How does a small helical binder grip a surface that mixes exposed aromatic rings with charged side chains? The rings favor nonpolar cover, while any polar group buried alongside them needs a partner to replace the water it loses. That is the problem at this site on the DNA starvation/stationary phase protection protein from Bacillales, approached here with an 86-residue minibinder.

Target: MAIEHAHSHRHPEESAAITLNHLVANLGVLYVKLHQYHWHVKGPHFFTLHAKFEELYNDTTGYFDSFAERLLQLGERPYSTLQEFNEHAFIKEEVYQQEIHADKMVEDLVNDYRAIRDYTVKGIELAGNEGDTVTEDMLIEYKNNLDFQLWNLQAYLGKDATEGE

Starting binder: GLEEARRGLIEEMVEDGLSRAEAERRAQRVLDRVRRRAALEGPEAMTDESLLHRFQMAGSKLMAEVLKAAEARARSSRSGRRSRRR

A model of the two together, with the target as the first chain:
Amino acid sequence: MAIEHAHSHRHPEESAAITLNHLVANLGVLYVKLHQYHWHVKGPHFFTLHAKFEELYNDTTGYFDSFAERLLQLGERPYSTLQEFNEHAFIKEEVYQQEIHADKMVEDLVNDYRAIRDYTVKGIELAGNEGDTVTEDMLIEYKNNLDFQLWNLQAYLGKDATEGE
Amino acid sequence: GLEEARRGLIEEMVEDGLSRAEAERRAQRVLDRVRRRAALEGPEAMTDESLLHRFQMAGSKLMAEVLKAAEARARSSRSGRRSRRR
């Protein structure tokens, strides 16, 4: 929400295609971030979280590919370099220099997934307004998946799905 | 160590809803497979460090299967009926 107000005061580039491309960038960053957590997680829930982060980056890879290919179907050029991902992503990553508690990894992912979900909801509205029913359907399905993943991550933290919204 | 890792895997599966007996059986099967495969590869694979690492990786794959089954049950409950996980 705040990101879009900062960038979208009379922004000429609001469209479903722009949303898809920003999702491509963010999923590129998220893919790396999920690997970082997968590699470094320690603690009494190692087996669960090591497996869950892998499941999540495989899930992320699927949507990453689908959105990039949808852009091509629309005649648009997907971002496809690490530089482009870094320039257009709004989720943040950090060099792993100190141990991060497993719960903090999951909390950070909840924040990232919420930001991506909110941006996806904006994309659903834009695609609908443009009559792009295929992109709209793709983004609705992704939103459903994001809601499911958020529920699971919050449950790990002992929280209801919408706690902290 | 390896015994601590085996017990940890069991506890995580129990936390996810498996009976302790089933969790113990699955964890032991993973351990037996890890030892058997390491023995076939030779002495370098049979060190405590190598066996622990191999068990951690194989145990995580088992846990991935457990989590995938739980997610499938949770997704099917969203078809408009009450949850059946209880």
């Amino acid at each position: 929400m705040a990101i879009e107000h900062a960038h979208s005061h009379r922004h000429p580039e609001e469209s479903a295609a722009i949303t898809l491309n920003h999702l491509v960038a963010n999923l590129g960053v998220l893919y790396v971030k999920l690997h970082q957590y997968h590699w470094h997680v320690k603690g009494p829930h190692f087996f669960t979280l090591h497996a869950k982060f892998e499941e999540l980056y495989n899930d992320t890879t699927g949507y990453f590919d689908s959105f990039a290919e949808r852009l091509l179907q629309l005649g648009e050029r997907p971002y496809s370099t690490l530089q482009e991902f870094n320039e257009h992503a709004f989720i943040k990553e950090e060099v792993y220099q100190q141990e991060i508690h497993a719960d903090k990894m999951v909390e950070d992912l909840v924040n990232d997934y919420r930001a991506i979900r909110d941006y996806t909801v904006k994309g659903i509205e834009l695609a609908g307004n443009e009559g792009d029913t295929v992109t709209e359907d793709m983004l609705i399905e992704y939103k459903n998946n994001l809601d499911f993943q958020l529920w699971n991550l919050q449950a790990y933290l002992g929280k209801d799905a919408t706690e902290g919204e | 160590g390896l015994e601590e890792a085996r017990r940890g895997l069991i506890e995580e599966m129990v936390e996810d809803g498996l009976s302790r007996a089933e969790a113990e059986r699955r964890a032991q099967r993973v351990l037996d497979r890890v030892r058997r495969r390491a023995a076939l590869e030779g002495p370098e694979a049979m060190t405590d460090e190598s066996l622990l690492h191999r068990f951690q990786m194989a145990g995580s794959k088992l846990m991935a299967e457990v989590l995938k089954a739980a997610e499938a049950r949770a997704r099917s409950s969203r078809s408009g009926r009450r949850s059946r996980r209880r």

Binder helices 1 and 3 face a target loop (G43 to H45), the helix after it (F46 to E55) and a second helical patch around F148. All structures and binding changes here are computed, not measured. Every substitution is in the binder, and each design is made from and compared with the current lead, initially the starting sequence.

## Design 1: A5I+F55Y

A5 in helix 1 grazes target F47, and F55 in helix 3 packs against the same ring. Assuming the binder acquires A5I+F55Y, the complex is predicted to be less stable, so both are dropped. No reliable pose emerges. Added bulk or a hydroxyl may fit poorly around F47, but either substitution could be responsible.

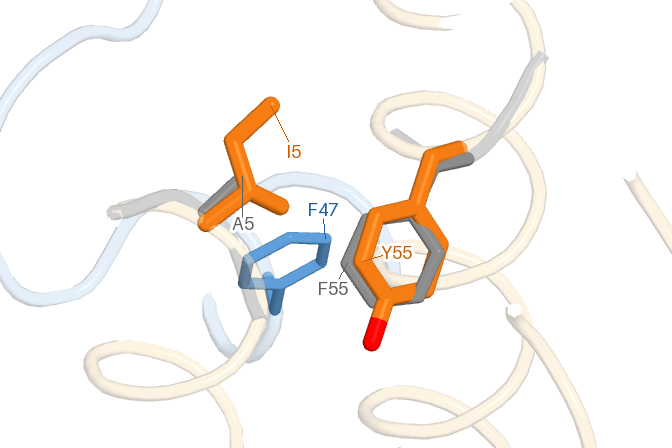
A5I+F55Y beside target F47, overlaid on the earlier pose, with old side chains gray, new ones orange and target residues blue. Dashes in these pictures mark polar contacts in a single prediction; the text goes by what most predictions agree on, which may be fewer bonds.

## Design 2: L9M+Q56T

L9 in helix 1 rests on target F47, and Q56 in helix 3 on target F46. Once L9M+Q56T is introduced, the predicted interaction weakens, and the lead stays. The binder's placement becomes uncertain. Threonine is shorter than glutamine and less suited to helices, while methionine may lack leucine's fit.

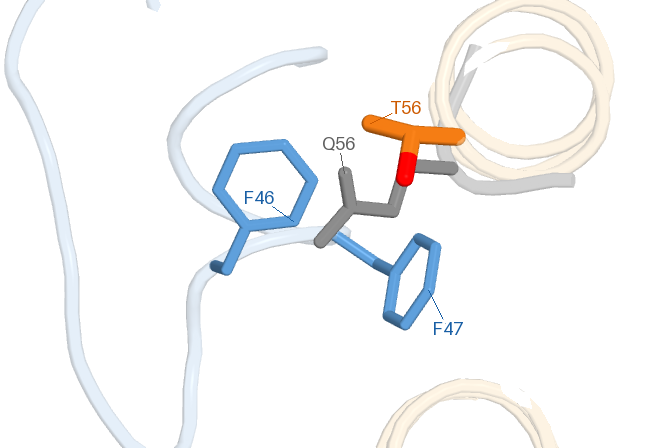
Q56T near target F46 and F47, overlaid on the earlier pose.

## Design 3: G59S+A64P

In helix 3, G59 brushes target F47 and A64 brushes target A51. Due to G59S+A64P, the modelled interaction is undermined, and neither is kept. There is no dependable pose to inspect. Proline probably disrupts the helix, which could mask whatever serine does.

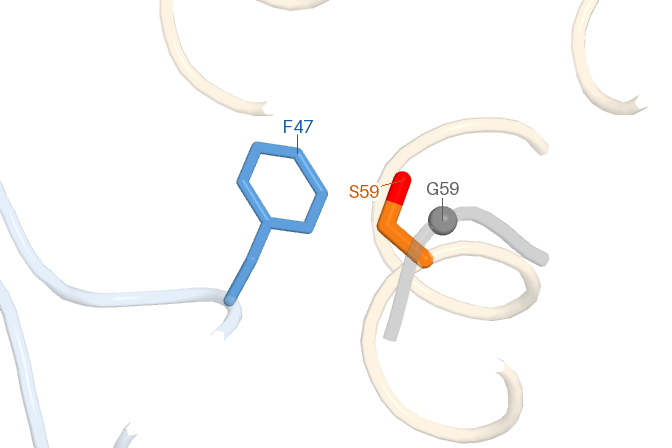
G59S near target F47, overlaid on the earlier pose.

## Design 4: E12I+S60E

E12 in helix 1 packs on target H45, F47 and T48, and hydrogen-bonds to T48 and the backbone of F46 through T48. S60 in helix 3 touches target H50 and bonds to the backbone of target A51. Modeling suggests that, upon E12I+S60E, the binder loses affinity, so the pair is discarded. The pose is unresolved. E12 appears to cap exposed backbone NH groups where a target helix begins, which isoleucine cannot do; glutamate may also be too large at 60.

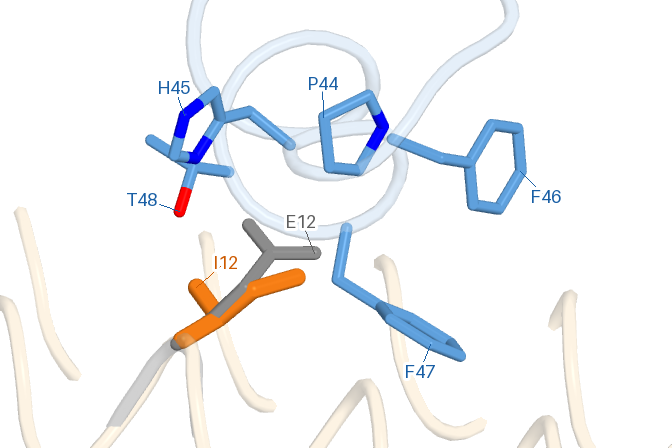
E12I against target P44 through T48, overlaid on the earlier pose.

## Design 5: L9Y+E71D

L9 contacts target F47. E71 in helix 3 forms a salt bridge with target K52 and packs on target F148, close to the like charge of target E55. With L9Y+E71D, the complex is expected to be less stable, and the lead is unchanged. No convincing pose is found. Tyrosine may crowd F47, and aspartate may fall short of K52.

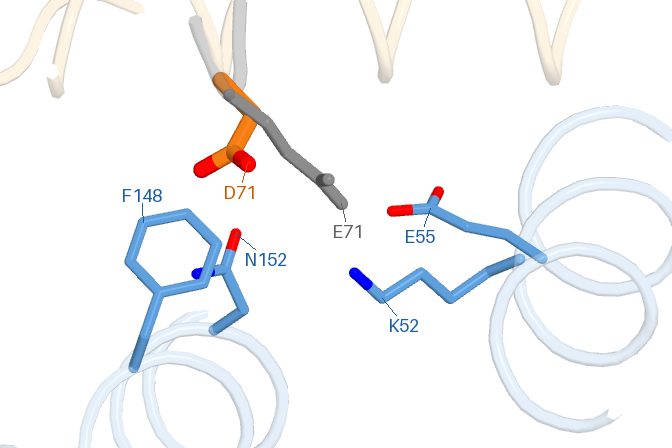
E71D among target K52, E55, F148 and N152, overlaid on the earlier pose.

## Design 6: A5L

This changes only A5, at the fringe of target F47. Once A5L is introduced, predicted binding weakens, so alanine stays. This substitution alone leaves the pose uncertain. As with isoleucine earlier, there may be too little room for a larger side chain.

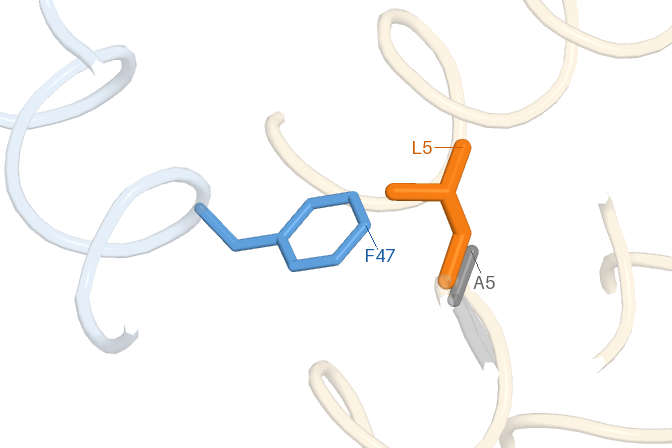
A5L beside target F47.

## Design 7: R6F+G8Q

Both sit in helix 1, where R6 has no lasting target contact and G8 only skims target F47. Due to R6F+G8Q, the predicted interaction is reinforced, and this becomes the current lead.

Q8 hydrogen-bonds to the backbone of target G43 and P44 and packs on P44 and F47. S60 gains a hydrogen bond to target H50, and M63 trades target T48 for A51. Glutamine plausibly helps by reaching the loop with its amide and favoring a helix more than glycine does. F6 makes no steady target contact, but an indirect contribution remains possible.

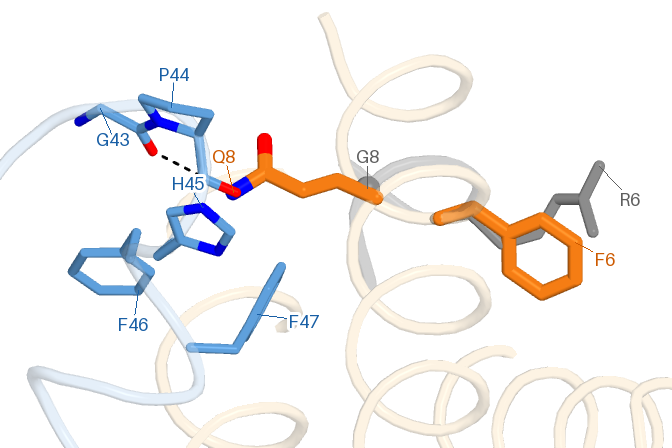
R6F+G8Q, shown with target G43 through F47.

## Design 8: L67Y

L67 in helix 3 packs across target T48, A51 and K52. Modeling suggests that, upon L67Y, the binder loses much of its affinity, so leucine is retained. No trustworthy pose remains. This patch probably suits a compact aliphatic group better than a long, rigid phenol.

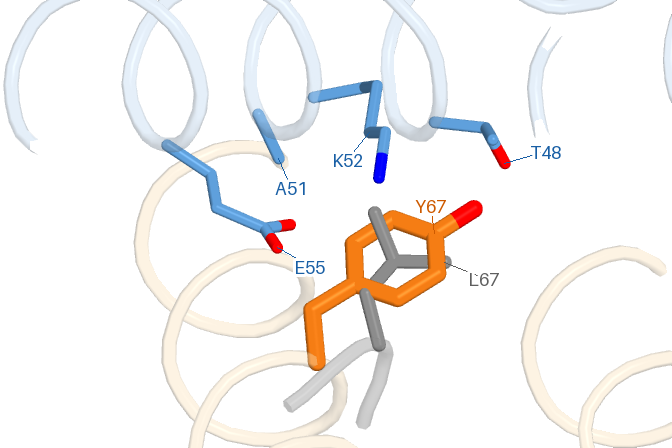
L67Y facing target T48, A51, K52 and E55.

## Design 9: D16N

D16 in helix 1 makes only glancing contact with target T48. Assuming the binder acquires D16N, the complex is predicted to be more stable, and this is the new lead. N16 touches T48 just as lightly, so the contacts do not explain the gain. A neutral amide may be easier to accommodate near the interface and the binder's own E12.

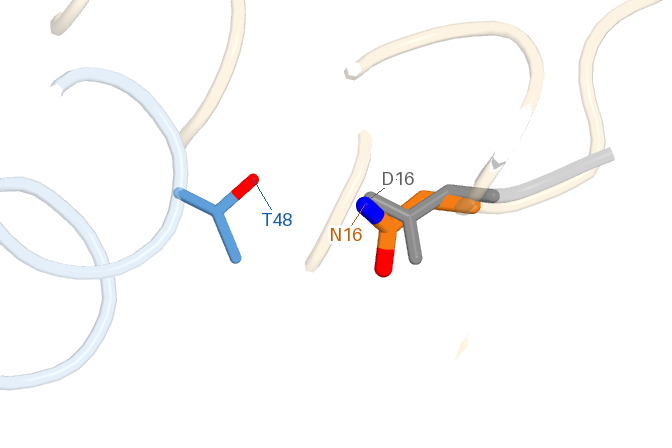
D16N beside target T48.

## Design 10: F55H+Q56N

F55 packs on target F47, and Q56 now touches both F46 and F47. Once F55H+Q56N is introduced, the modelled interaction weakens sharply, and both are rejected. The binder has no well-defined placement. A more polar ring and a shorter amide probably cover the target's phenylalanines less well.

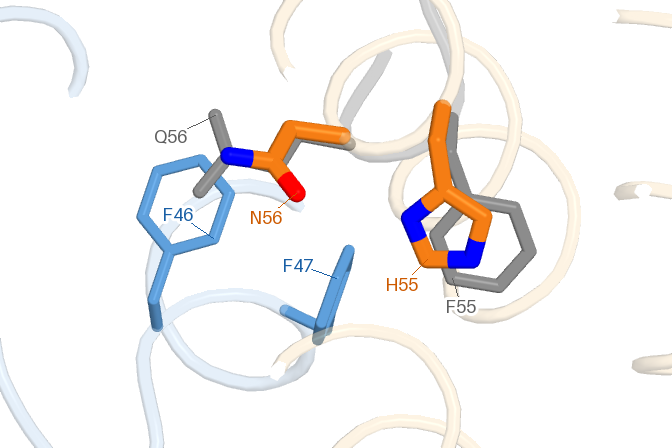
F55H+Q56N facing target F46 and F47.

## Design 11: E12P+E71Q

E12 bonds to the target backbone at F46 through T48, and E71 pairs with target K52. Due to E12P+E71Q, the predicted interaction is severely undermined, leaving the lead in place. No credible pose results. Proline removes the capping carboxylate and may distort helix 1, while glutamine cannot form a salt bridge; their effects are not separated.

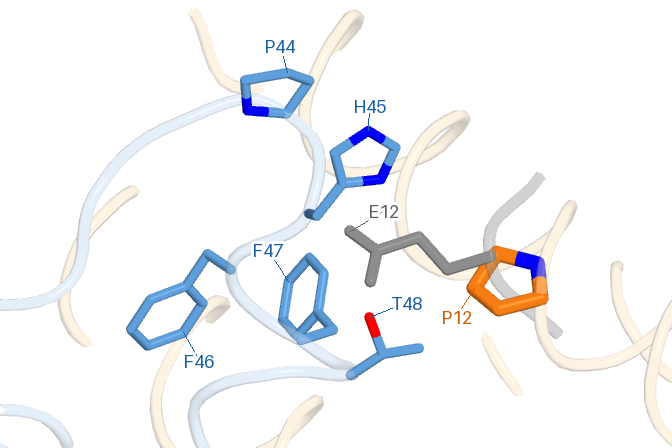
E12P against target P44 through T48.

## Design 12: R33Q+Q56M

R33 in helix 2 has no persistent target contact, whereas Q56 lies against target F46 and F47. Modeling suggests that, upon R33Q+Q56M, the binder gains affinity, and both carry forward.

M56 packs on the same rings. M57 picks up target F46, and R75 gains a hydrogen bond to target N145. Methionine offers glutamine's reach without its polar amide, which would fit the poorer results with short, polar threonine and asparagine. Q33 stays off the target, though its share of the gain is unknown.

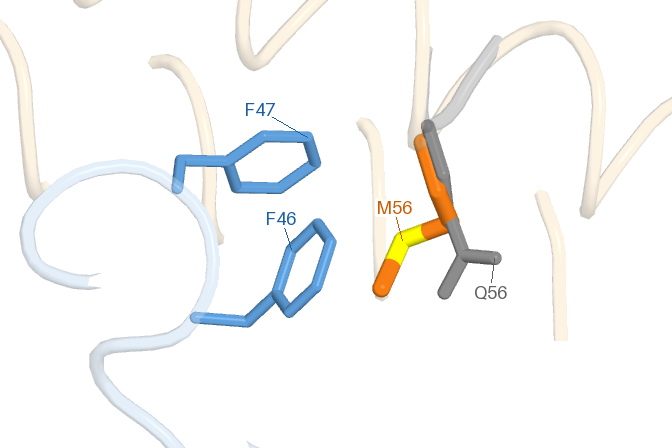
Q56M against target F46 and F47.

## Design 13: L67Q+E71D

L67 covers target T48, A51 and K52, and E71 bridges to that same lysine. With L67Q+E71D, the complex is expected to be less stable, so neither is adopted.

Q67 hydrogen-bonds to the backbone of target T48 but loses leucine's packing. D71 still touches target F148 and sits near E55, without the K52 salt bridge. The new hydrogen bond apparently cannot repay those losses.

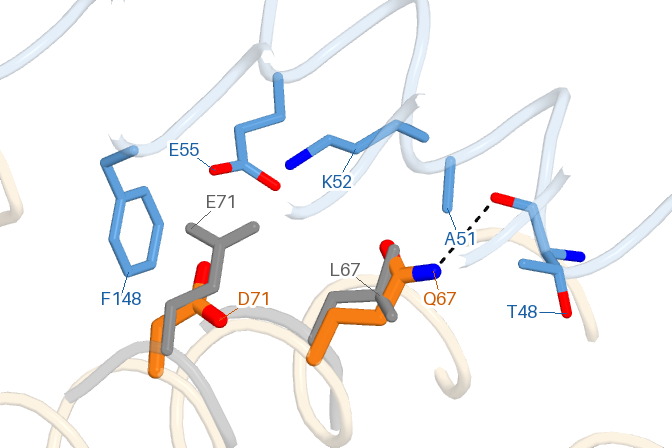
L67Q+E71D among target T48, A51, K52, E55 and F148.

## Design 14: A5K+E12R

A5 borders target F47, while E12 bonds to target T48 and the backbone of F47 and T48. Once A5K+E12R is introduced, predicted binding weakens greatly, and the lead stands. The pose cannot be assigned reliably. Arginine brings hydrogen-bond donors where the target appears to need an acceptor, and lysine again enlarges position 5.

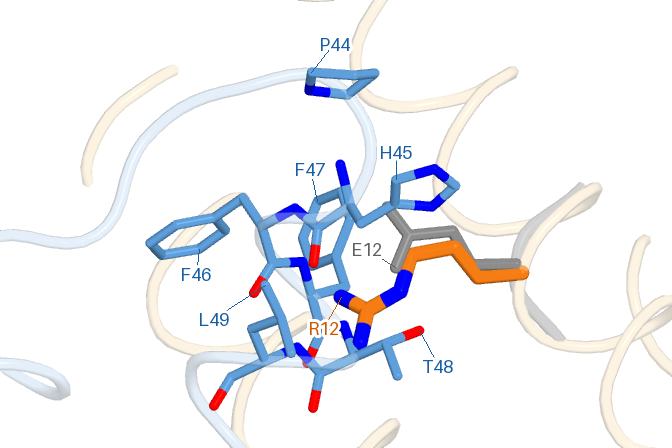
E12R near target P44 through L49, overlaid on the earlier pose.

## Design 15: G59M+E71R

G59 sits lightly against target F47, and E71 lies between target K52, E55 and F148. Due to G59M+E71R, the modelled interaction is badly undermined, so both are set aside. No clear pose appears. Arginine might suit E55 but should repel K52, and methionine may fill space that F47 needs.

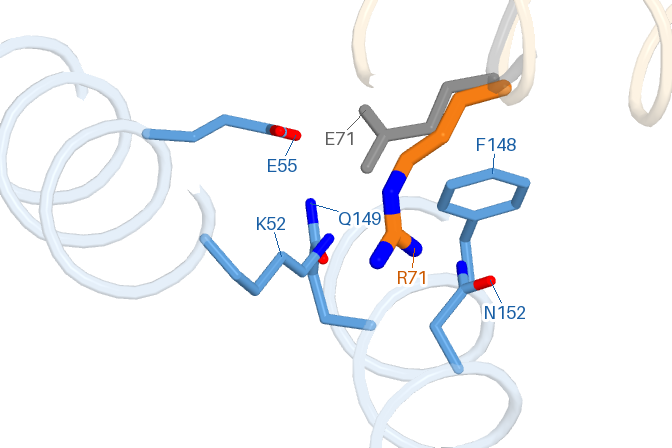
E71R among target K52, E55, F148, Q149 and N152, overlaid on the earlier pose.

## Design 16: L67E+A74M

L67 packs on target T48, A51 and K52, and A74, farther along helix 3, on target F148 and W151. Modeling suggests that, upon L67E+A74M, the binder loses substantial affinity, and the pair is not kept.

E67 still touches T48 and bonds to the K52 backbone, but brings negative charge close to target E55. M74 retains only W151, and a hydrogen bond that N16 makes to T48 in the lead disappears. Repulsion and lost packing are both plausible causes.

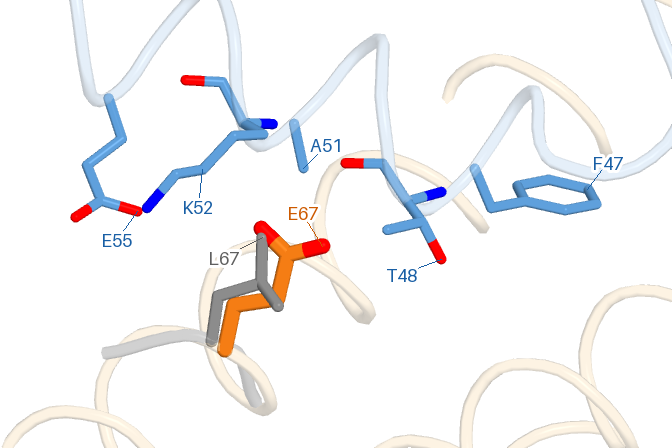
L67E near target F47, T48, A51, K52 and E55.

## Design 17: L62A+A64M

In helix 3, L62 makes no consistent target contact and A64 just reaches target A51. Assuming the binder acquires L62A+A64M, the complex is predicted to be more stable, making this the current lead.

M64 packs on target A51 and E54. K61 gains a salt bridge with E54, and S60 a hydrogen bond to the A51 backbone. Methionine seems to fill unused space while, unlike proline, preserving the helix. A62 remains off the target but could influence how the binder's helices settle.

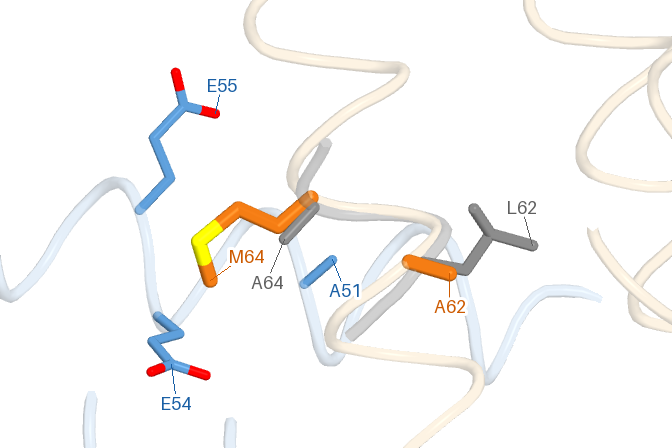
L62A+A64M, shown with target A51, E54 and E55.

## Design 18: G59F+R75M

G59 skirts target F47, while R75 in helix 3 bonds to target N145 and packs on F148. Once G59F+R75M is introduced, the predicted interaction weakens drastically, and both are dropped. The placement is again uncertain. Phenylalanine may collide with F47, and methionine cannot replace arginine's hydrogen bond.

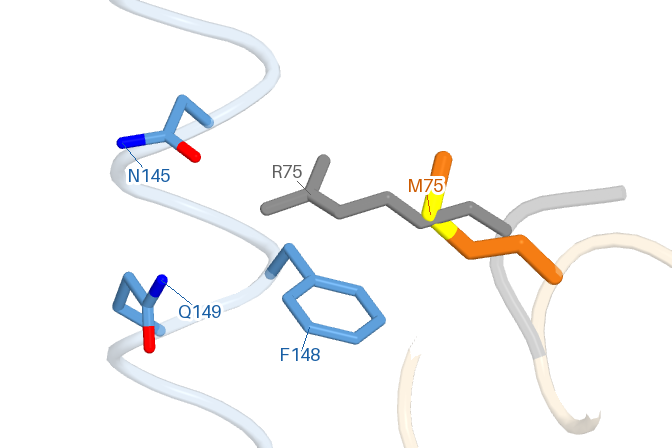
R75M near target N145, F148 and Q149, overlaid on the earlier pose.

## The resulting binder

The best overall is design 17, carrying R6F+G8Q+D16N+R33Q+Q56M+L62A+A64M. Its interface is modelled with confidence, and its predicted binding is far better than that of the start.

Final binder: GLEEAFRQLIEEMVENGLSRAEAERRAQRVLDQVRRRAALEGPEAMTDESLLHRFMMAGSKAMMEVLKAAEARARSSRSGRRSRRR

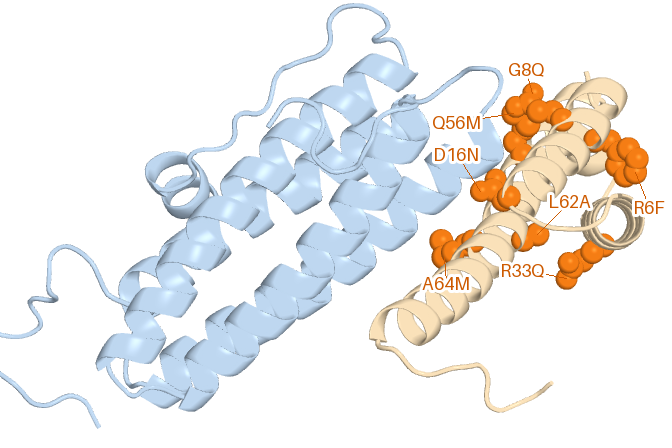
The whole final complex, with the target pale blue, the binder pale orange and side chains that differ from the start as orange spheres.

## What this target wants

The predictions favor close nonpolar cover for target F46 and F47, supplied by binder L9, F55, M56, M57 and M63. Around target A51, they favor methionine at 64 and leucine at 67.

Polar groups are favored where they have specific partners: Q8 at the target loop, E12 at the start of the following helix, neutral N16 at T48 and S60 at H50. Binder K61 and E71 pair with target E54 and K52, while E71, A74 and R75 cover target F148, with R75 also bonding to N145.

The models argue against enlarging A5 or G59, putting proline in the contact helices, replacing E12 or E71, using short polar residues at 56, and placing tyrosine or polar side chains at 67. Only A5L, L67Y and D16N are tested alone, so the other preferences are inferences from paired substitutions and modelled contacts.